Designing a minibinder for a cyanobacterial Sel1 repeat protein

How can a small helical protein hold a surface where greasy and charged side chains lie intermingled across helices and loops? It must shield the former from water without burying the latter unpaired. That is the problem posed by this Sel1 repeat family protein from Cyanophyceae.

Target sequence, possibly a single domain: MPNLAEGIAAFQAGDYTTAVKILKPIADCGEAEAQCIIANTYHLGLGLERNILEAVKWYKKAAEQGYGLASNNLAGIFLFGDDGIEVDRAEAKKWYKKARQGFLHTPSETYLESRFLPSSLE

Starting binder, 85 residues: MSINFEGLNSEEIQEAFEEIIEELFEIIPKLDEESAEEIEKLIEEVAEKSEILGDFVGPLTAKYILKYLEKAKKLAEKKLEKLRQ

Structure prediction before any mutation:
């Protein structure tokens, strides 16, 4: 039976159809990392049809378990808006605050700090 | 876990950011004042959104910021093209 690691490996290899097949049952059982990856696949349309509302539902499940990357991704969706989700700065701030409160324990959450506005703009 | 979102990484995103900003700085002085103000307002919106994000931005949120700047660049190019006609 495929496990979490096999589903993650398929995702990293770009085999999104296989990744979704492996990870969806694991996410249904409540595994937060699988839930976040399933949310990513809906967010970007990887191996399935893009669906931001589904992405938000799955991100929320992972974020409520303290998976900080999911909270960060939710903040981005509400800050910029997307199909079916209007910009909501209060909601974005809520999820960003949750991501910062120490739910982040993976190194990947820190690699894009304050680099998006080059000082050359001001 | 390490996630590769179709070639997105911090270095590639940063480089794309710098290229777009450099292009905008090159175009804006060539625009009429009203058009330049419109483009600068879009850039200010990115700055405001980035302030809300603080010190940490994940790769998917960074993709939104990049798309927003691409929109500003396309609009600036369109306005410059009209001035040359």
């Amino acid at each position: 039976m495929p496990n979490l690691a096999e589903g993650i490996a398929a995702f990293q290899a770009g085999d999104y159809t296989t990744a979704v097949k492996i990870l969806k049952p694991i996410a249904d059982c409540g595994e937060a990392e699988a839930q976040c990856i399933i949310a990513n696949t809906y967010h970007l349309g990887l191996g399935l049809e893009r669906n931001i509302l589904e992405a938000v539902k799955w991100y929320k499940k992972a974020a409520e378990q303290g998976y900080g990357l999911a909270s960060n991704n939710l903040a981005g969706i509400f800050l910029f808006g997307d199909d079916g989700i209007e910009v909501d700065r209060a909601e974005a701030k809520k999820w960003y605050k949750k991501a910062r409160q120490g739910f982040l324990h993976t190194p990947s959450e820190t690699y894009l700090e304050s680099r998006f506005l080059p000082s050359s703009l001001e | 876990m390490s996630i590769n979102f179709e070639g997105l990484n911090s270095e590639e995103i940063q480089e794309a950011f710098e290229e777009i900003i450099e292009e905008l700085f090159e175009i804006i002085p060539k625009l009429d004042e009203e058009s330049a103000e419109e483009i600068e307002k879009l850039i200010e919106e990115v700055a405001e959104k980035s302030e809300i994000l603080g010190d940490f931005v994940g790769p998917l949120t960074a993709k939104y910021i990049l798309k927003y700047l691409e929109k500003a660049k396309k609009l600036a190019e369109k306005k410059l093209e009209k001035l040359r006609q």

Structures and effects alike are computed, not measured, with each effect drawn from a comparison of modelled interfaces. Every variant is made from and compared with the parent, the best design so far.

1. Q: What does Ala47Leu do in the binder's helix 2?

A: Predicted affinity falls. Neither parent nor variant can be placed reliably on the target, so contacts offer no explanation.

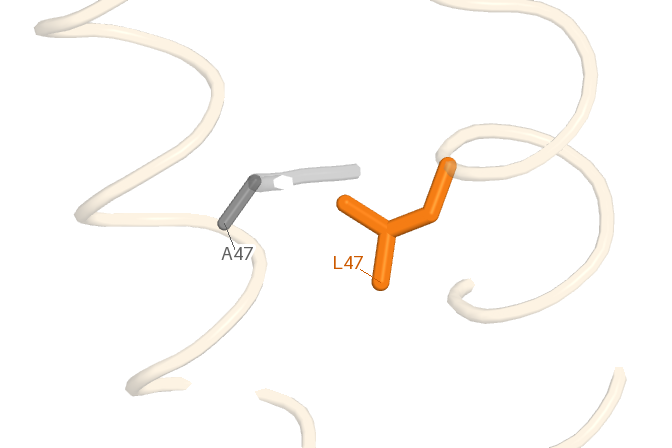
Ala47Leu, with the old binder overlaid on the new pose and no target residue near enough to draw; close-ups show old side chains gray, new ones orange and target residues blue. Dashes in these pictures mark polar contacts in a single prediction; some don't hold up in repeat predictions, and the text doesn't count them.

2. Q: What about Ser10Pro in helix 1 with Tyr64Lys in helix 3?

A: The pair is predicted to be neutral. The binding mode remains uncertain, and the parent stays.

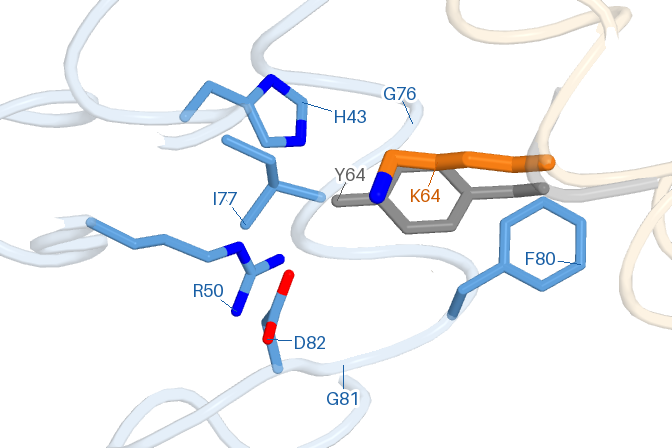
Tyr64Lys among target residues including His43, Phe80 and Asp82.

3. Q: How do Asn4Thr, in a loop, and Ile52Met, in helix 2, fare?

A: Predicted affinity is about the same. Met52 lies against the target's Leu79, Arg89 and Lys93, while Thr4 finds no lasting partner. Neither substitution is kept.

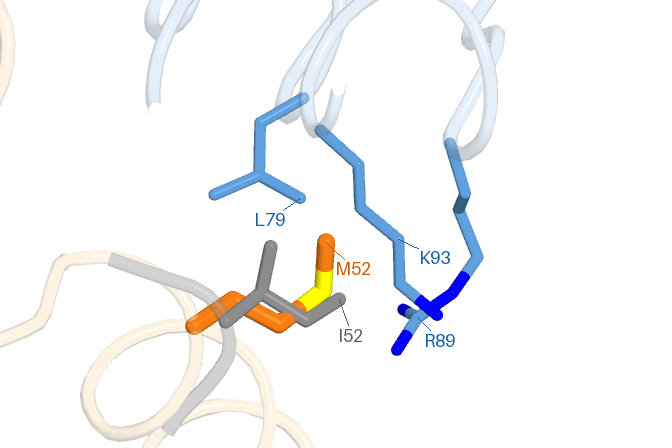
Ile52Met with target Leu79, Arg89 and Lys93.

4. Q: What follows from Ile21Arg and Phe25Tyr in helix 1, plus Lys63Asp and Ile65Arg in helix 3?

A: Predicted affinity is lower. Replacing two isoleucines with charged residues may disturb helix packing, but there is no dependable complex to consult.

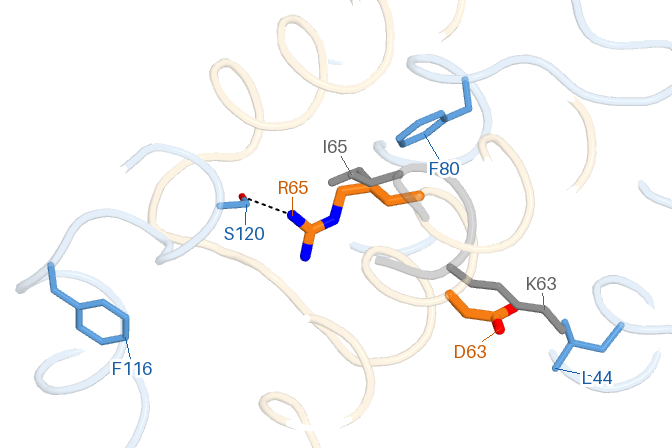
Ile65Arg and Lys63Asp with target Leu44, Phe80, Phe116 and Ser120.

5. Q: What if Val46Ile in helix 2 and Phe56Pro in the following loop join Leu60Met and Tyr68Glu in helix 3?

A: The set is predicted to be deleterious. Placement is still unresolved, and no single substitution can be blamed.

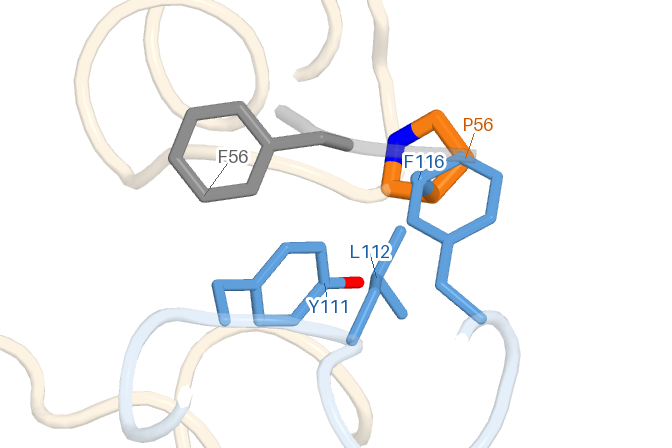
Phe56Pro with target Tyr111, Leu112 and Phe116, the old binder overlaid on the new pose.

6. Q: And Phe5Leu in the opening loop with Lys49Phe in helix 2?

A: Predicted affinity falls, with no trustworthy contacts to say why. The starting design remains the parent.

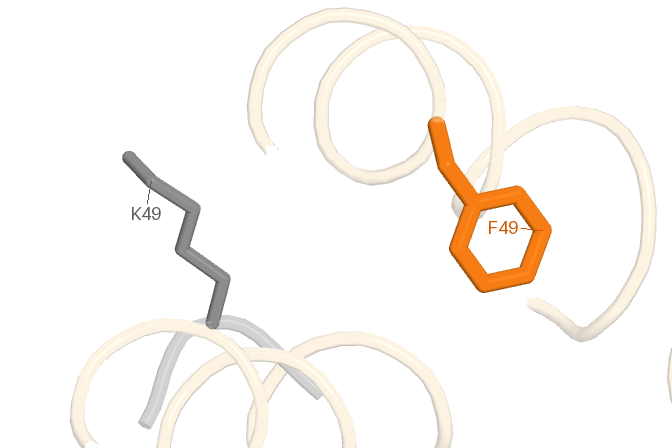
Lys49Phe, the old binder overlaid on the new pose, with no target residue within drawing range.

7. Q: What does Phe25Arg do in helix 1?

A: Predicted affinity rises, and this variant becomes the parent. The binder now takes a defined position, although Arg25 only grazes target Leu121. So slight a contact explains little; perhaps a polar residue suits this edge of the interface better than an aromatic ring.

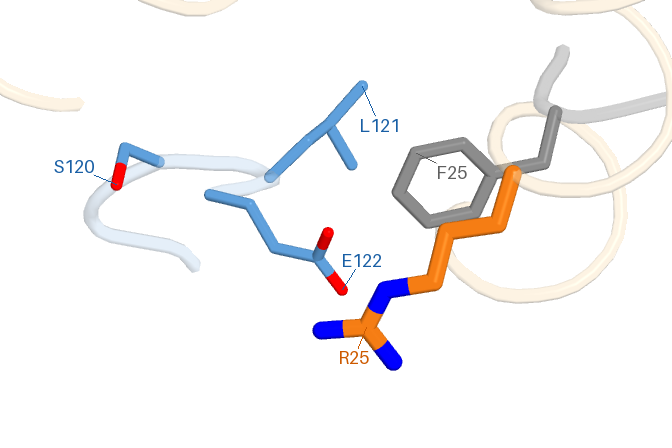
Phe25Arg beside target Ser120, Leu121 and Glu122.

8. Q: What comes of Phe17Asp, Leu24Ala and Ile28Ala in helix 1, with Tyr68Thr in helix 3?

A: Predicted affinity falls sharply. In the parent, Phe17 rests on target Leu117 and Pro118, Tyr68 covers target Phe80, and Leu24 and Ile28 brush target Leu121. The variant loses its defined position, plausibly because so much nonpolar bulk disappears at once.

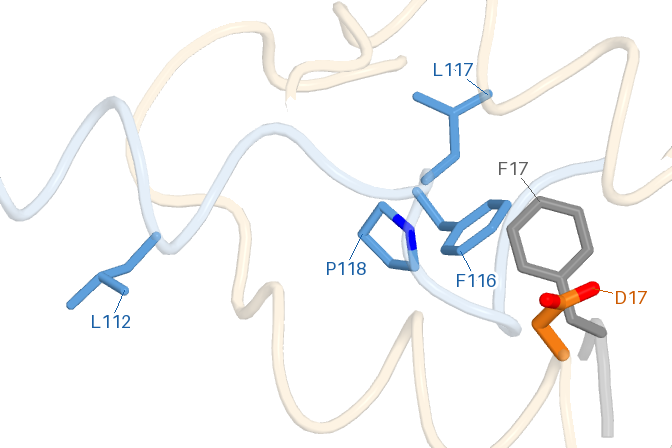
Phe17Asp with target Leu112, Phe116, Leu117 and Pro118.

9. Q: How does Ile21Met in helix 1 fare?

A: It is predicted to be neutral and is not kept. Either side chain meets target Pro118 and Leu121, suggesting that both hydrophobic shapes fit. Elsewhere, a backbone hydrogen bond to target Ser114 appears, while contact with target Leu112 and a salt bridge to Arg89 disappear.

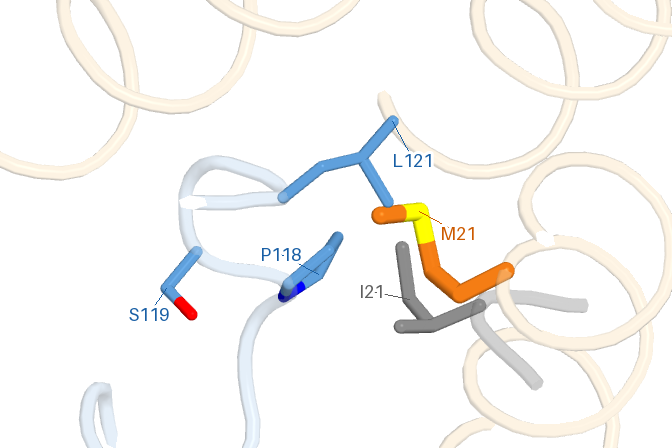
Ile21Met beside target Pro118, Ser119 and Leu121.

10. Q: What about Glu48Trp in helix 2 with Tyr64Phe in helix 3?

A: Predicted affinity is far lower, and the binder's placement becomes uncertain. The parent's Glu48 forms a salt bridge with target Arg89. Its Tyr64 hydrogen-bonds to target His43 and Asp82 while nestling against Gly76, Ile77 and Phe80. Tryptophan lacks the charge and phenylalanine the hydroxyl, so either loss, or both, could be responsible.

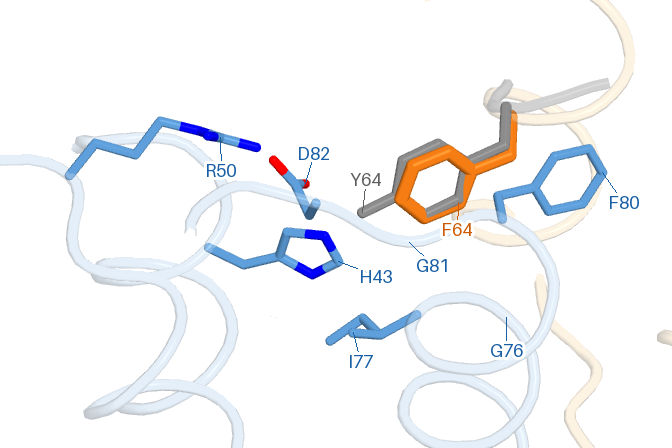
Tyr64Phe overlaid on the parent's pose, near target residues including His43, Phe80 and Asp82.

11. Q: What happens with Ile21Met in helix 1, Leu53Ala in helix 2, Phe56Leu in the loop and Leu60Met in helix 3?

A: Predicted affinity is higher, and all four carry forward. The binder shifts, and position 53 moves its packing from target Leu79 to Tyr96. Where Phe56 meets target Phe103, Tyr111 and Glu113, Leu56 meets Tyr96 and Arg100, and its backbone hydrogen-bonds to Asn72. Met60 adds target Asn40 to existing contacts with His43, Leu44 and Asn73, while Met21 only skims target Leu121. Smaller side chains at 53 and 56 may permit this reseating, though neither is tested alone.

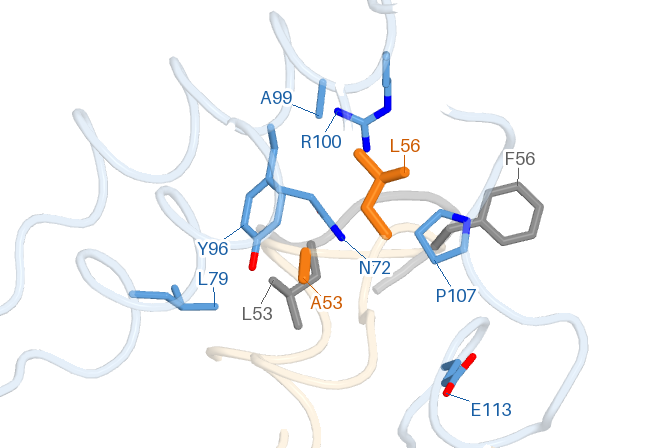
Phe56Leu and Leu53Ala with target residues including Asn72, Leu79, Tyr96 and Arg100.

12. Q: What do Ser10Leu in helix 1 and Ala47Lys in helix 2 do?

A: Together they are predicted to be beneficial, giving a new parent. Leu10 reaches target Ser114, where serine has no consistent partner. Ala47 merely brushes target Pro118, whereas Lys47 lies along target Leu121 and hydrogen-bonds to its backbone. Longer reach may help at both positions.

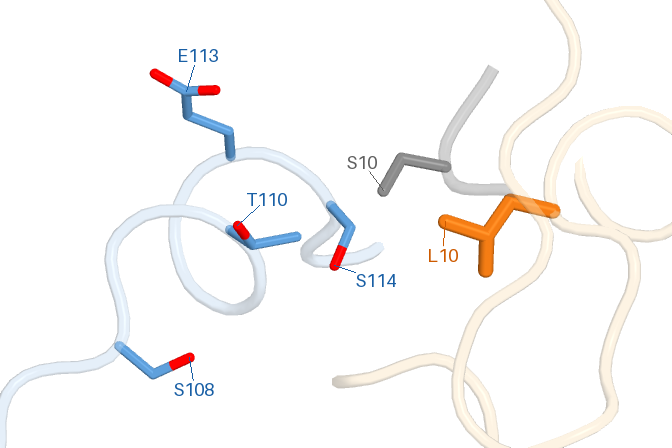
Ser10Leu with target Ser108, Thr110, Glu113 and Ser114.

13. Q: What is the effect of Ile13Leu in helix 1?

A: Predicted affinity hardly changes, so Ile13 stays. Leucine touches target Phe116 more lightly, and the binder's Phe5 and Glu6 lose some packing, which suggests tolerance in these contacts.

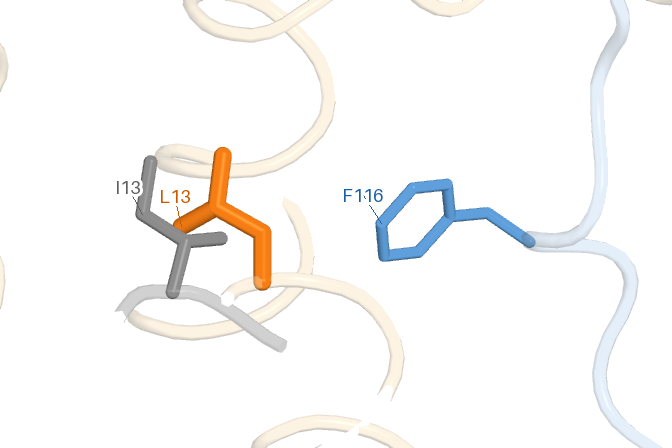
Ile13Leu beside target Phe116.

14. Q: How about Met60Leu with Lys63Met, both in helix 3?

A: The pair is predicted to be neutral and is set aside. Leu60 gives up target Asn40 but retains His43, Leu44 and Asn73, and either residue at 63 leans on target Leu44. This hints that methionine at 60 is not the main source of the gain in variant 11.

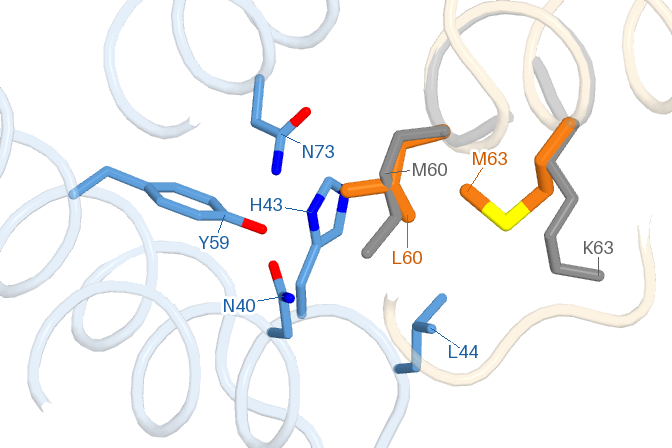
Met60Leu and Lys63Met with target Asn40, His43, Leu44, Tyr59 and Asn73.

15. Q: What results from Ile43Arg and Ser50Met in helix 2?

A: Predicted affinity rises, and both enter the parent. The old side chains scarcely reach the target. Arg43 now forms a salt bridge with target Glu122 and a hydrogen bond to the Leu121 backbone, while Met50 covers target Pro118 and Leu121. The binder's Glu18 gains a hydrogen bond to target Ser119 as its Arg25 loses one to Ser120. Charge pairing and nonpolar burial may both contribute.

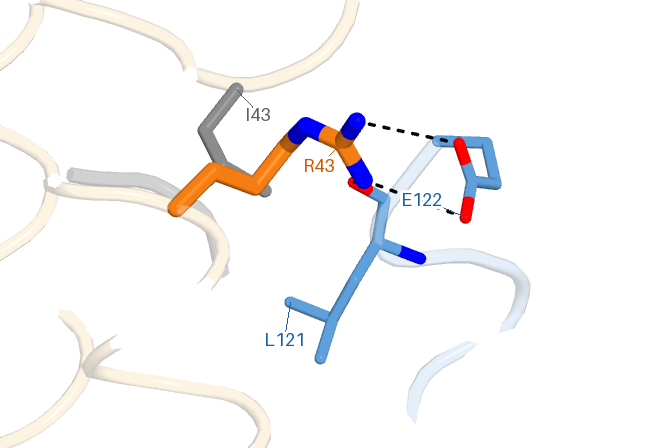
Ile43Arg with target Leu121 and Glu122.

16. Q: What do Phe17Arg and Met21Leu do in helix 1?

A: Predicted affinity is lower, so the parent stands. Phe17 spans target Phe116, Pro118, Ser120 and Leu121, but Arg17 retains only Phe116. The binder shifts, position 21 trades target Leu121 for Phe116 and Pro118, and the binder's Phe5 and Leu10 leave target Ser114. As in variant 8, a charge may be a poor replacement for this ring, though neither variant isolates it.

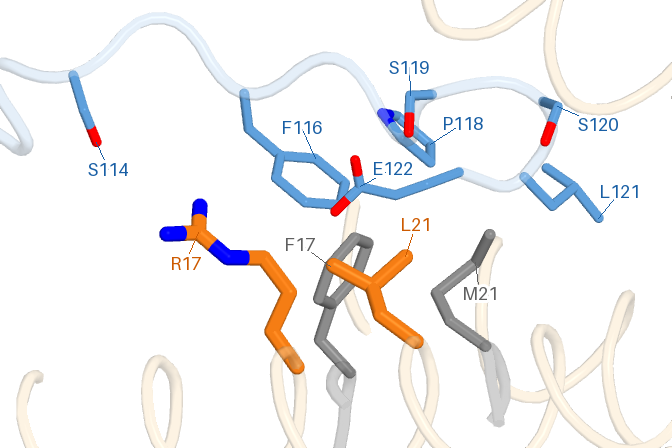
Phe17Arg and Met21Leu with target residues including Phe116, Pro118 and Leu121.

The best design overall is variant 15, with a confidently modelled interface and far higher predicted affinity than the start. It carries Ser10Leu, Ile21Met, Phe25Arg, Ile43Arg, Ala47Lys, Ser50Met, Leu53Ala, Phe56Leu and Leu60Met.

Its sequence: MSINFEGLNLEEIQEAFEEIMEELREIIPKLDEESAEEIEKLREEVKEKMEIAGDLVGPMTAKYILKYLEKAKKLAEKKLEKLRQ

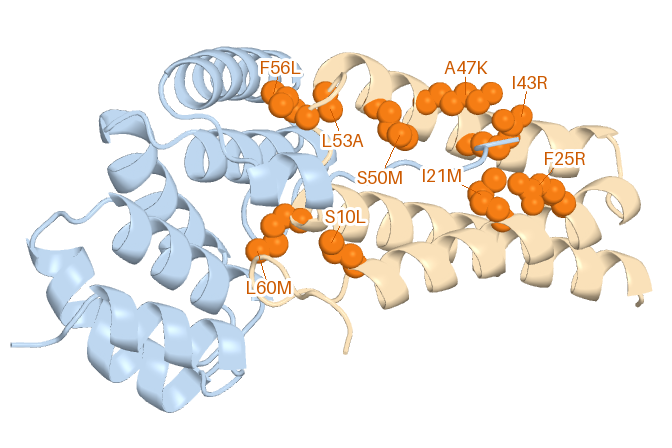
The whole final complex, target pale blue and binder pale orange, with side chains that differ from the start as orange spheres.

What, then, does this target want? Along its terminal loop, from Phe116 to Glu122, the predictions favor nonpolar cover bordered by positive charge. The binder's Phe17, Met21 and Met50 supply the cover, while Arg43 and Lys47 pair with target Glu122. Binder Arg25 sits nearby, and comes from the only substitution predicted to help on its own.

Against the target's helices, the predictions favor compact nonpolar residues at binder positions 53 and 56, near target Tyr96, and accept methionine or leucine at 60. They also favor retaining binder Tyr64, which hydrogen-bonds to target His43 and Asp82, and binder Tyr68 over target Phe80.

They argue against placing a charge at binder position 17, stripping nonpolar bulk from helix 1, or replacing Glu48 and Tyr64 together. Most of these lessons come from grouped substitutions, so they apply more firmly to combinations than to single residues.